The target was a carrier domain-containing protein, or possibly one domain of it, with this sequence: MKKGEILAELKKAIYEVQDLSGEKYFEINEHTIPIGNLPGFDSFRVLETLFIVSTALGLEIEDDINLFISPDENRALQLHEISDRIYKQIK

The starting design was a 91-residue minibinder: SLIVVLTDEDGEEYELEVDVDYDPRIGEITFDFAKAIFAAMKEFARTHPGLDVTVPIFYNGVEVQSPSRYFIDKRGRLYLVDKNNNRFLVN

Modelled complex:
């Protein structure tokens, strides 16, 4: 599985979550920080996003911790950083 | 406590009380609270197969999370459902 595939599915999933939540459509790229940049995007939406990505990839994604927040810096992450964390779980 | 209300196609309502220390001044559902909500919904699903539900979340009678659609299959598996009826397993 390529890293680019995970990022693509993550972008699609966040667009679906915007639609589910009734929020206005915002263009998303690899530098977007969902928690903080996207209105209404809280931790409930993080989990919804992961359910969608997990289905698209056919894989289980570990959610012990919030993958959208850096564990070391308590900093909200950009999409490419989130994608990298998902990739590391899959090896 | 947050109140998770599941309403099926026949209008029957089911209430789940999720015992979390929600702060209305912050106005957001944190990661641990989101996990607790989905855990409660998954437990509900195990005993209520075949339901198609809409699920708002309330604090002290006030809606704090807009409704999402979910489906529970005949084996008690819980799915998030989008407007196109795509199903995403709640892990």
């Amino acid at each position: 599985m390529k890293k680019g595939e995970i990022l693509a599915e993550l972008k699609k999933a966040i667009y679906e979550v915007q639609d589910l939540s009734g929020e206005k459509y915002f263009e998303i790229n690899e530098h977007t920080i969902p928690i903080g940049n996207l209105p209404g995007f809280d931790s409930f939406r993080v989990l919804e996003t992961l359910f969608i990505v997990s289905t698209a990839l056919g894989l289980e994604i570990e959610d012990d911790i919030n993958l959208f927040i850096s564990p070391d810096e308590n900093r909200a992450l950009q999409l490419h950083e989130i994608s990298d964390r998902i990739y590391k779980q899959i090896k | 406590s947050l109140i998770v209300v599941l309403t099926d196609e026949d209008g029957e309502e089911y209430e789940l009380e999720v015992d979390v220390d929600y702060d209305p001044r912050i106005g957001e559902i944190t990661f641990d609270f989101a996990k607790a909500i989905f855990a409660a919904m998954k437990e509900f699903a195990r005993t209520h197969p075949g339901l198609d539900v809409t699920v708002p979340i309330f604090y002290n009678g006030v809606e704090v999370q807009s409704p999402s659609r979910y489906f529970i299959d005949k084996r008690g598996r819980l799915y998030l459902v989008d407007k196109n009826n795509n199903r995403f397993l709640v892990n």

The site was mostly helical. On the target, Leu20, Phe44, Leu47, Phe51 and Ile52 formed a hydrophobic patch, with Glu16, Asp19, Arg45 and Glu48 nearby and an acidic loop running from Asp63 to Asn66. The binder met it with a helix, several strands and their loops.

All structures and effects on binding were computed, with modelled interfaces standing in for measurements. Each mutant of the binder was compared with the current lead, initially the starting design.

## Mutant 1: loop, helix and strand

Before p.Glu28Leu/p.Lys35Arg/p.Leu80Ala, Glu28 grazed target Asp42, Lys35 hydrogen-bonded to the backbone of target Asp63, and Leu80 rested against target Leu20, Glu48 and Ile52. Predicted affinity fell sharply. Arg35 kept the bond and reached target Leu47, but Leu28 had no stable partner and Ala80 only brushed Leu20. Lost packing at 80 may have contributed.

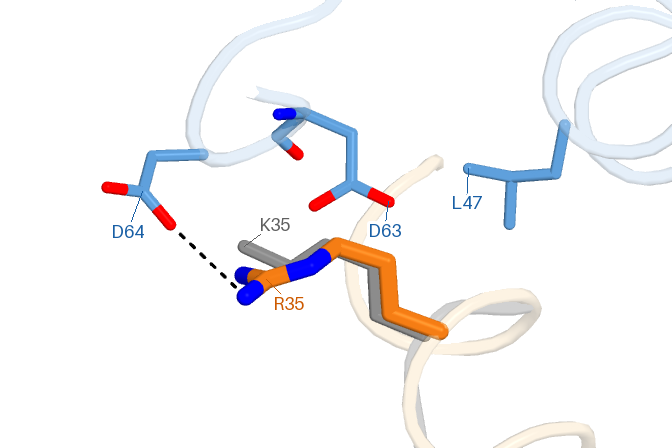
p.Lys35Arg near target Leu47, Asp63 and Asp64, with the old side chain gray, the new one orange and target residues blue. Only one of the repeated predictions is pictured each time, with dashes for its possible hydrogen bonds; some don't hold up in repeat predictions, and the text doesn't count them.

## Mutant 2: a charge reversal

Alone, p.Glu28Arg replaced the loop residue that skimmed target Asp42. It was predicted to weaken binding. Arg28 found no lasting contact despite its complementary charge, and the contacts did not explain the decline.

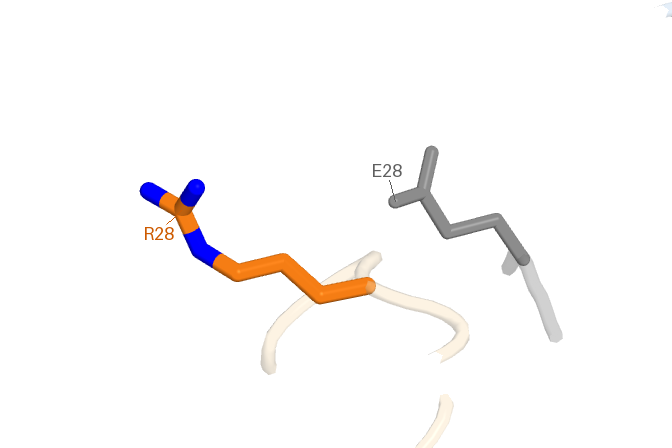
p.Glu28Arg, with the old binder laid onto the new pose and no target residue close enough to draw.

## Mutant 3: around Phe44 and Phe51

The mutations p.Ala34Asp/p.Phe38Ile/p.Val90Phe altered Ala34, against target Ser43 and Phe44; Phe38, against Phe44, Leu47 and Phe51; and Val90, against Phe51. The mutant ranked far worse, with no reliable placement on the target. Burying a charge or removing the ring at 38 could each have been costly.

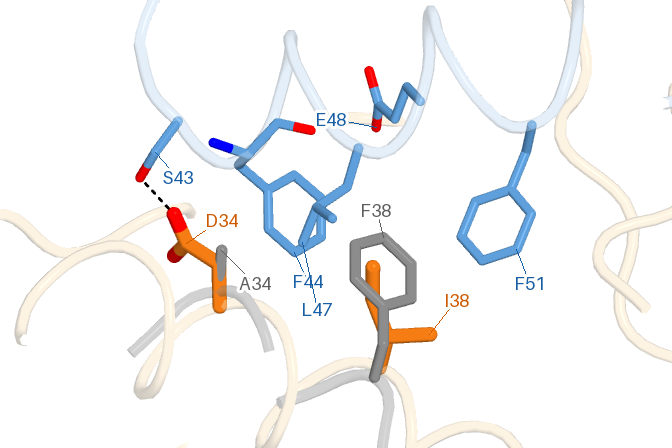
p.Ala34Asp and p.Phe38Ile with target Ser43, Phe44, Leu47, Glu48 and Phe51.

## Mutant 4: adding a hydroxyl

Next, p.Phe38Tyr/p.Leu80Ala/p.Asn91Phe changed the hydrophobic contacts Phe38 and Leu80, plus Asn91, which hydrogen-bonded to target Ser54. This was predicted to be severely damaging. Tyr38 bonded to target Glu48 but left Phe51, Ala80 retained only Leu20, and Phe91 merely grazed Phe51. Binder Ser68 lost its own bond to Glu48, so the new bond probably compensated little for the lost packing.

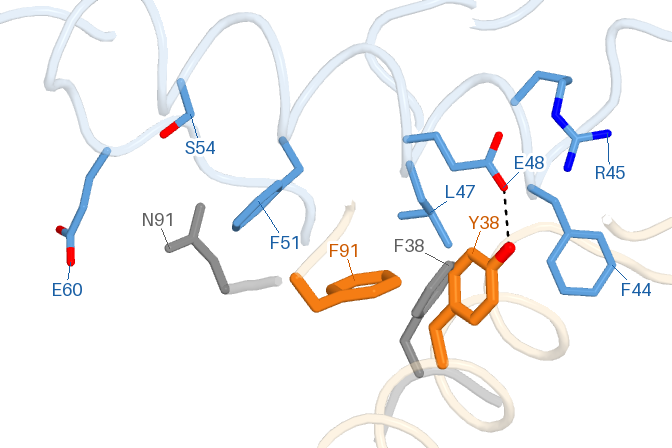
p.Phe38Tyr and p.Asn91Phe with target Phe44, Arg45, Leu47, Glu48, Phe51, Ser54 and Glu60.

## Mutant 5: a larger strand residue

Val81, replaced in p.Val81Phe, lay just within reach of target Leu20. The mutant was predicted to bind worse. Phe81 made the same faint contact, leaving the cause unclear.

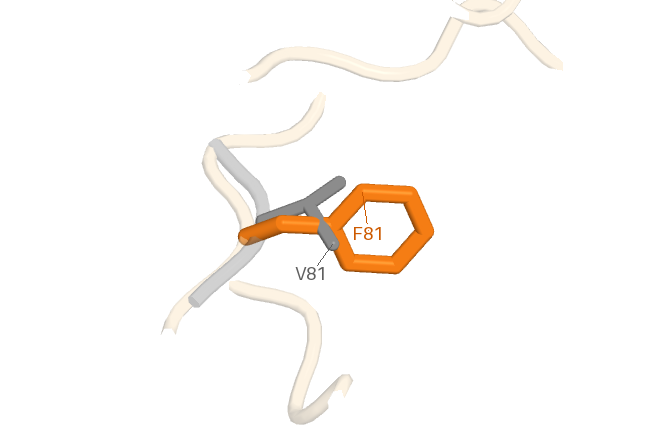
p.Val81Phe, with no target residue close enough to draw.

## Mutant 6: moving aromatic bulk

Ahead of p.Ile29Asn/p.Ser68Trp/p.Phe88Leu, Ile29 brushed target residues 42–44, Ser68 bonded to target Glu48, and Phe88 covered target Phe51, Ile52 and Thr55. Predicted affinity dropped steeply. Trp68 kept the bond and reached Leu20, which binder Leu80 no longer packed against. Asn29 lost touch and Leu88 held only Ile52, suggesting poorer coverage of the patch.

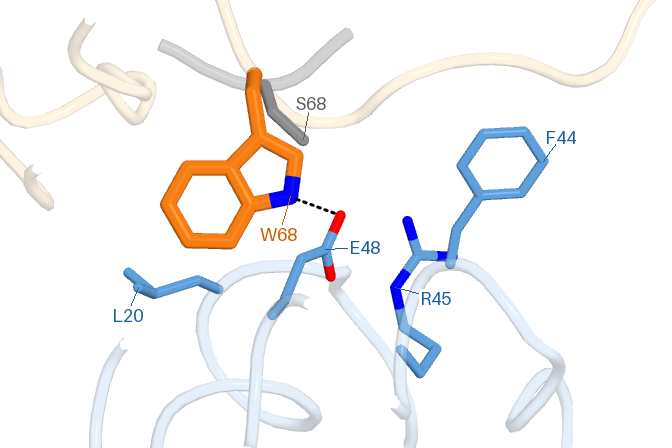
p.Ser68Trp with target Leu20, Phe44, Arg45 and Glu48.

## Mutant 7: helix and sheet together

In p.Lys35Glu/p.Phe38Thr/p.Val81Thr/p.Leu89Ile, Lys35 had bonded to the target's acidic loop and Phe38 had sat on the patch, while Val81 and Leu89 were marginal contacts. Binding was predicted to weaken greatly, and no convincing complex emerged. Glu35 may have repelled the loop, and threonine was probably too small to replace the ring.

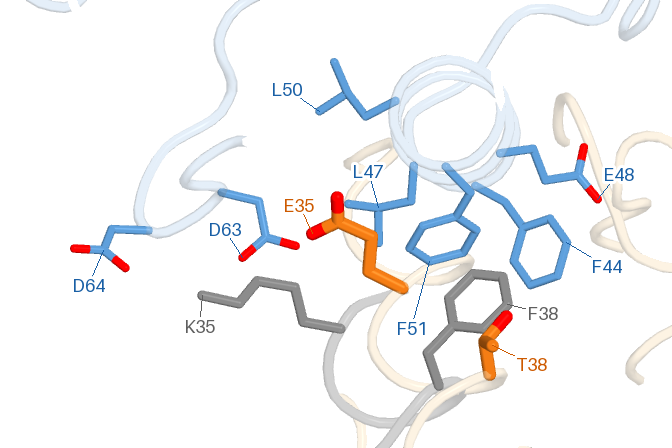
p.Phe38Thr and p.Lys35Glu, laid onto the earlier design's pose, with target Phe44, Leu47, Glu48, Leu50, Phe51, Asp63 and Asp64.

## Mutant 8: a lysine in the helix

The set p.Ala34Lys/p.Val81Met/p.Asn91Thr replaced Ala34, beside target Ser43 and Phe44; Val81, near target Leu20; and Asn91, bonded to target Ser54. It ranked much worse. Lys34 kept alanine's neighbours and Met81 stayed peripheral, but Thr91 lost its bond, as did binder Phe31 with target Ser43. The long lysine may have crowded this spot.

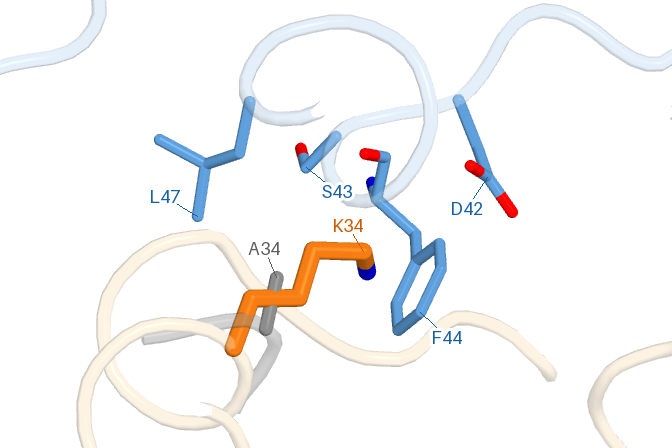
p.Ala34Lys with target Asp42, Ser43, Phe44 and Leu47.

## Mutant 9: an amide at 31

The single mutation p.Phe31Asn removed a ring nestled among target Ser43, Leu47, Asp63, Ile65 and Asn66. It was predicted to be damaging. Asn31 kept the backbone bond to Ser43 and added a bond to Asp63's backbone, while binder Lys35 gained salt bridges. Only Asn66 remained as a packing partner, so the pocket was probably underfilled.

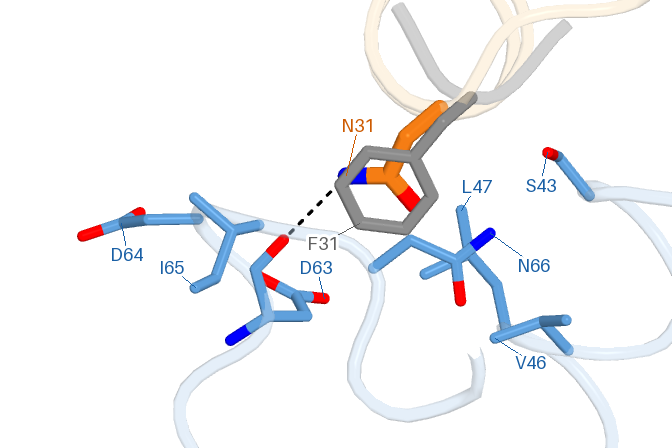
p.Phe31Asn with target Ser43, Val46, Leu47 and residues 63–66.

## Mutant 10: an acid at 31

With p.Phe31Asp/p.Arg87Tyr/p.Leu89Ser, the same ring changed alongside two strand residues that skimmed target Thr55. The mutant was predicted to bind far worse. Tyr87 stayed marginal and Ser89 made a backbone bond to Thr55, but Asp31 packed only against target Ile65. A small acid likely suited neither the pocket nor its acidic rim.

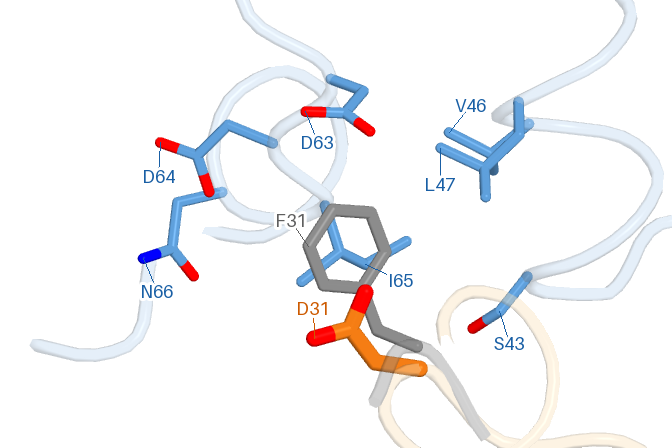
p.Phe31Asp with target Ser43, Val46, Leu47 and residues 63–66.

## Mutant 11: aspartates and a tyrosine

The starting points for p.Glu28Asp/p.Ile37Asp/p.Leu80Tyr were Glu28 near target Asp42, Ile37 on target Phe44, and Leu80 on target Leu20, Glu48 and Ile52. The combination was predicted to be highly damaging, and its binding position was uncertain. A charge against Phe44 was a plausible cause, though untested alone.

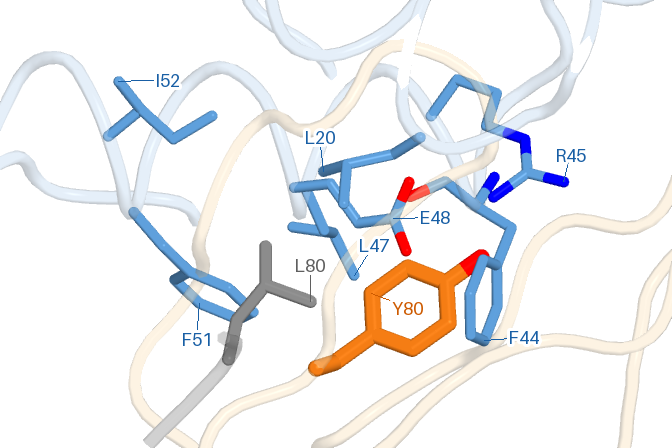
p.Leu80Tyr, laid onto the earlier design's pose, with target Leu20, Phe44, Arg45, Leu47, Glu48, Phe51 and Ile52.

## Mutant 12: trimming the helix

Phe33 had no consistent target contact before p.Phe33Ala. Predicted affinity rose, and this mutant became the current lead. Ala33 made no contact either, but binder Glu28 now packed against target Asp42, while Ile29 made a backbone bond to Asp42 and packed against Phe44. Removing the ring may have let this loop settle closer.

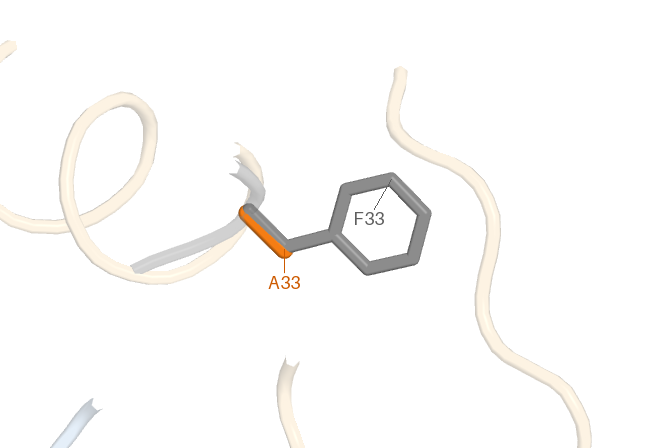
p.Phe33Ala, with no target residue close enough to draw.

## Mutant 13: tryptophan, isoleucine and arginine

On that background, p.Phe31Trp/p.Ala34Ile/p.Phe88Arg changed the pocket ring, the alanine beside target Ser43 and Phe44, and the ring over target Phe51. It ranked worse. Trp31 reached target Val46, Ile34 reached Leu47, and Arg88 formed a salt bridge with Glu16. However, the bond from 31 to Ser43 and the recent gains at 28 and 29 vanished, perhaps displaced by the bulkier helix.

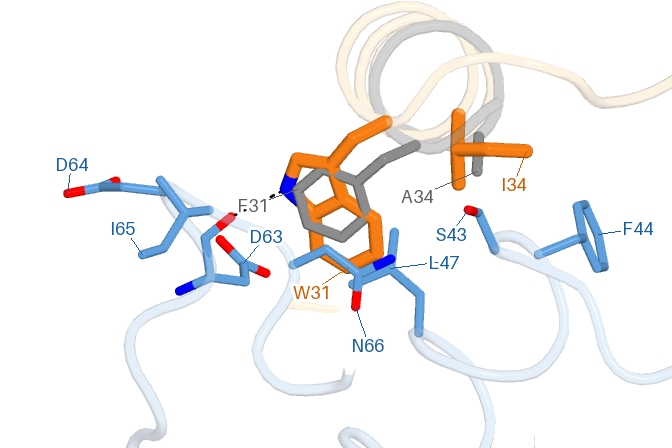
p.Phe31Trp and p.Ala34Ile with target Ser43, Phe44, Leu47 and residues 63–66.

## Mutant 14: polar substitutions

In p.Phe31His/p.Ser66Asn/p.Asn91Gln, Phe31 had filled the pocket, Ser66 had bonded to target Arg45 and the Ser21 backbone, and Asn91 to target Ser54. The set was predicted to strengthen binding, and all three mutations joined the current lead.

His31 kept most of the packing and bonded to the backbone of target Asp63. Binder Asn66 added a bond to target Glu23, and Gln91 traded Ser54 for packing against Phe51. A ring that can also donate a hydrogen bond plausibly suited the pocket, but no mutation could be credited individually.

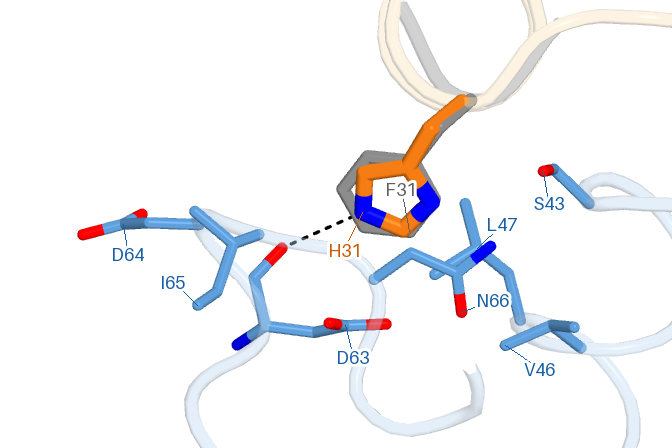
p.Phe31His with target Ser43, Val46, Leu47 and residues 63–66.

## Mutant 15: revisiting 31 and 80

Then p.His31Phe/p.Asn66Gly/p.Leu80Tyr replaced the pocket histidine, the asparagine bonded to target Ser21, Glu23 and Arg45, and the leucine on the patch. This was predicted to be tolerated, ranking about level, and the current lead stayed. Phe31 filled the pocket, Gly66 kept just its backbone bond to Arg45, and Tyr80 left Leu20 but bonded to target Glu16. Gains and losses may have cancelled, and tyrosine at 80 was evidently acceptable in this setting.

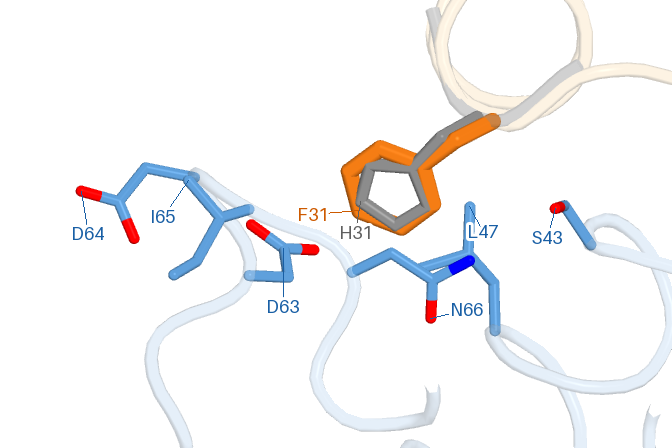
p.His31Phe with target Ser43, Leu47 and residues 63–66.

## Mutant 16: larger aromatics

The mutations p.His31Trp/p.Phe38Tyr/p.Ile57Tyr enlarged the pocket histidine and two residues lying against target Phe44. Predicted affinity fell. Trp31 lost the bond to target Asp63, Tyr38 kept the old packing, and Tyr57 bonded to target Asp42. Binder Ala34 lost contact with Leu47, hinting that the extra bulk disturbed the helix's fit.

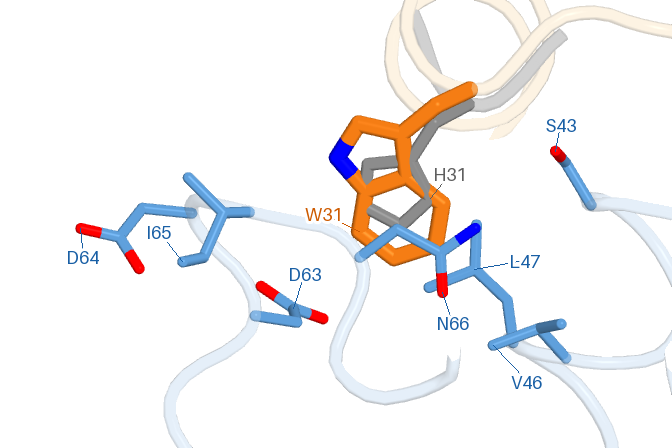
p.His31Trp with target Ser43, Val46, Leu47 and residues 63–66.

## Mutant 17: glycine and proline

Before p.Glu28Gln/p.Ile29Leu/p.Phe38Gly/p.Asn66Pro, Glu28 and Ile29 lay along target residues 42–44, Phe38 covered the patch, and binder Asn66 bonded to target Ser21, Glu23 and Arg45. The mutant was predicted to bind much worse. Gln28 and Leu29 stayed engaged, but Gly38 lost contact and Pro66 lost its bonds. Glycine probably left a cavity, and proline has no backbone NH to donate.

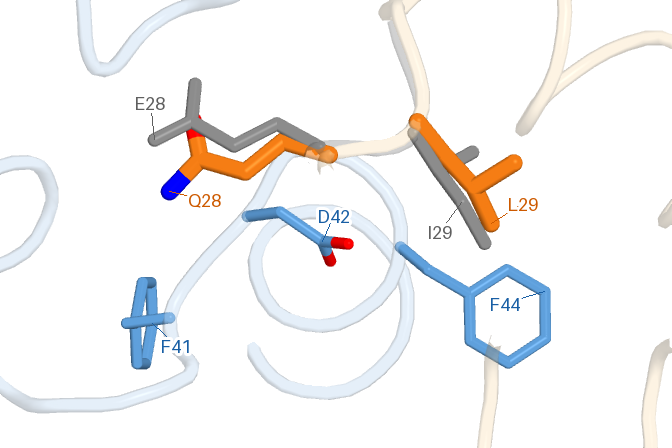
p.Ile29Leu and p.Glu28Gln with target Phe41, Asp42 and Phe44.

## Mutant 18: similar shapes in the loops

For p.Ile29Leu/p.Asn66Asp/p.Lys83Arg, Ile29 had made backbone bonds to target Asp42 and Ser43, binder Asn66 had its polar network, and Lys83 paired with target Asp19. Binding was predicted to weaken. Arg83 preserved the salt bridge, but Leu29 and Asp66 lost their hydrogen bonds. Aspartate lacks asparagine's side-chain donor and may have repelled target Glu23.

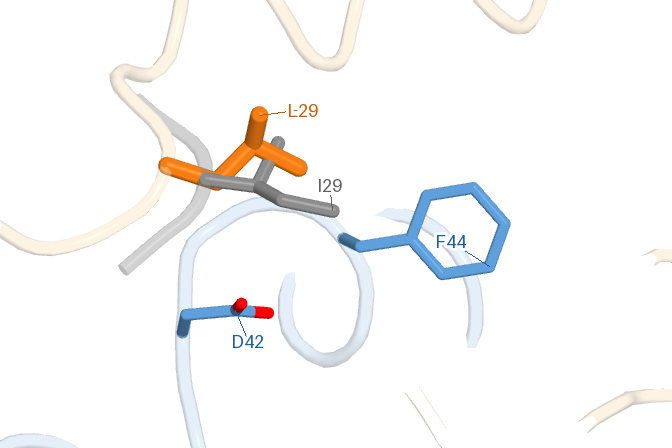
p.Ile29Leu with target Asp42 and Phe44.

## Mutant 19: outside the main contacts

In p.Pro56Ala/p.Glu63Gln/p.Phe71His/p.Leu89Arg, only Leu89 had even grazed the target, at Phe51 and Thr55. The set was predicted to be advantageous and became the current lead. The new residues stayed equally remote, while binder Lys35 gained a salt bridge to target Asp63 and packing against Leu47. Added positive charge might have suited the acidic target, but direct contacts offered no explanation.

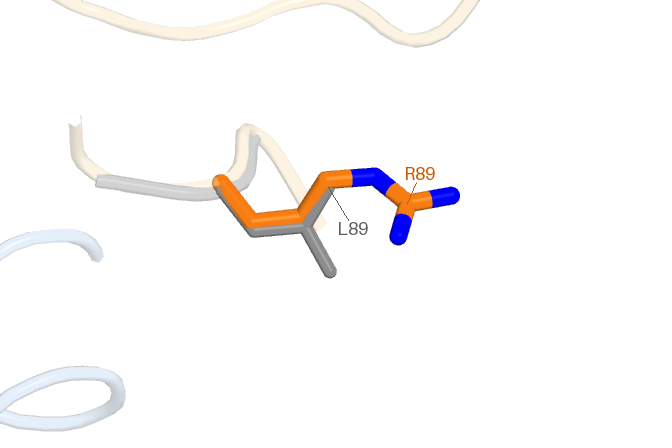
p.Leu89Arg, with no target residue close enough to draw.

## The resulting design

Mutant 19 was best overall, combining its mutations with those of mutants 12 and 14. It ranked far better than the start, with a confidently predicted interface: SLIVVLTDEDGEEYELEVDVDYDPRIGEITHDAAKAIFAAMKEFARTHPGLDVTVAIFYNGVQVQNPSRYHIDKRGRLYLVDKNNNRFRVQ

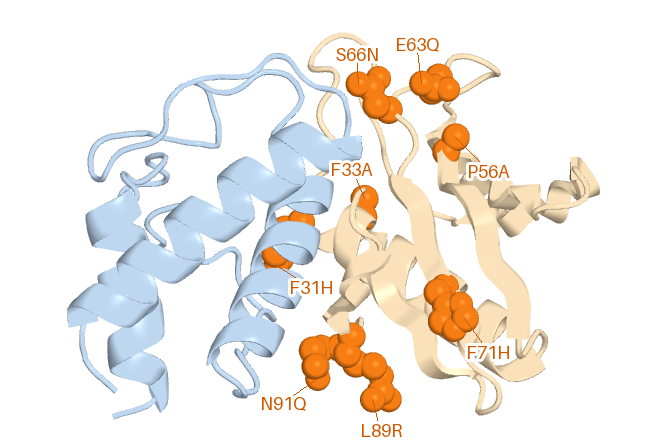
The whole final complex, with the target pale blue, the binder pale orange and side chains differing from the start as orange spheres.

## What this target wants

The predictions favored a hydrophobic centre: binder Phe38 over target Phe44, Leu47 and Phe51, supported by Ile37, Ile57, Phe88 and Val90, with a small alanine at 34 and leucine, or possibly tyrosine, at 80. Position 31 did best with a medium ring, histidine or phenylalanine. Trimming 33 to alanine helped, apparently by letting the loop at 28–29 engage target Asp42.

Around that centre, the favored designs offered positive charges and hydrogen-bonding groups: binder Lys35 for target Asp63 and Asp64, Lys83 for Asp19, Asn66 for Glu23, and Ser68 and Tyr70 for Glu48.

The predictions argued against charges at 34 or 37, small side chains at 31, 38 or 80, tryptophan at 31, and acids facing the target's acidic rim. Most of these appeared only in combinations, so their individual costs remained uncertain. Extra bulk or an added hydrogen bond was no guarantee of better predicted binding, especially when existing packing was lost.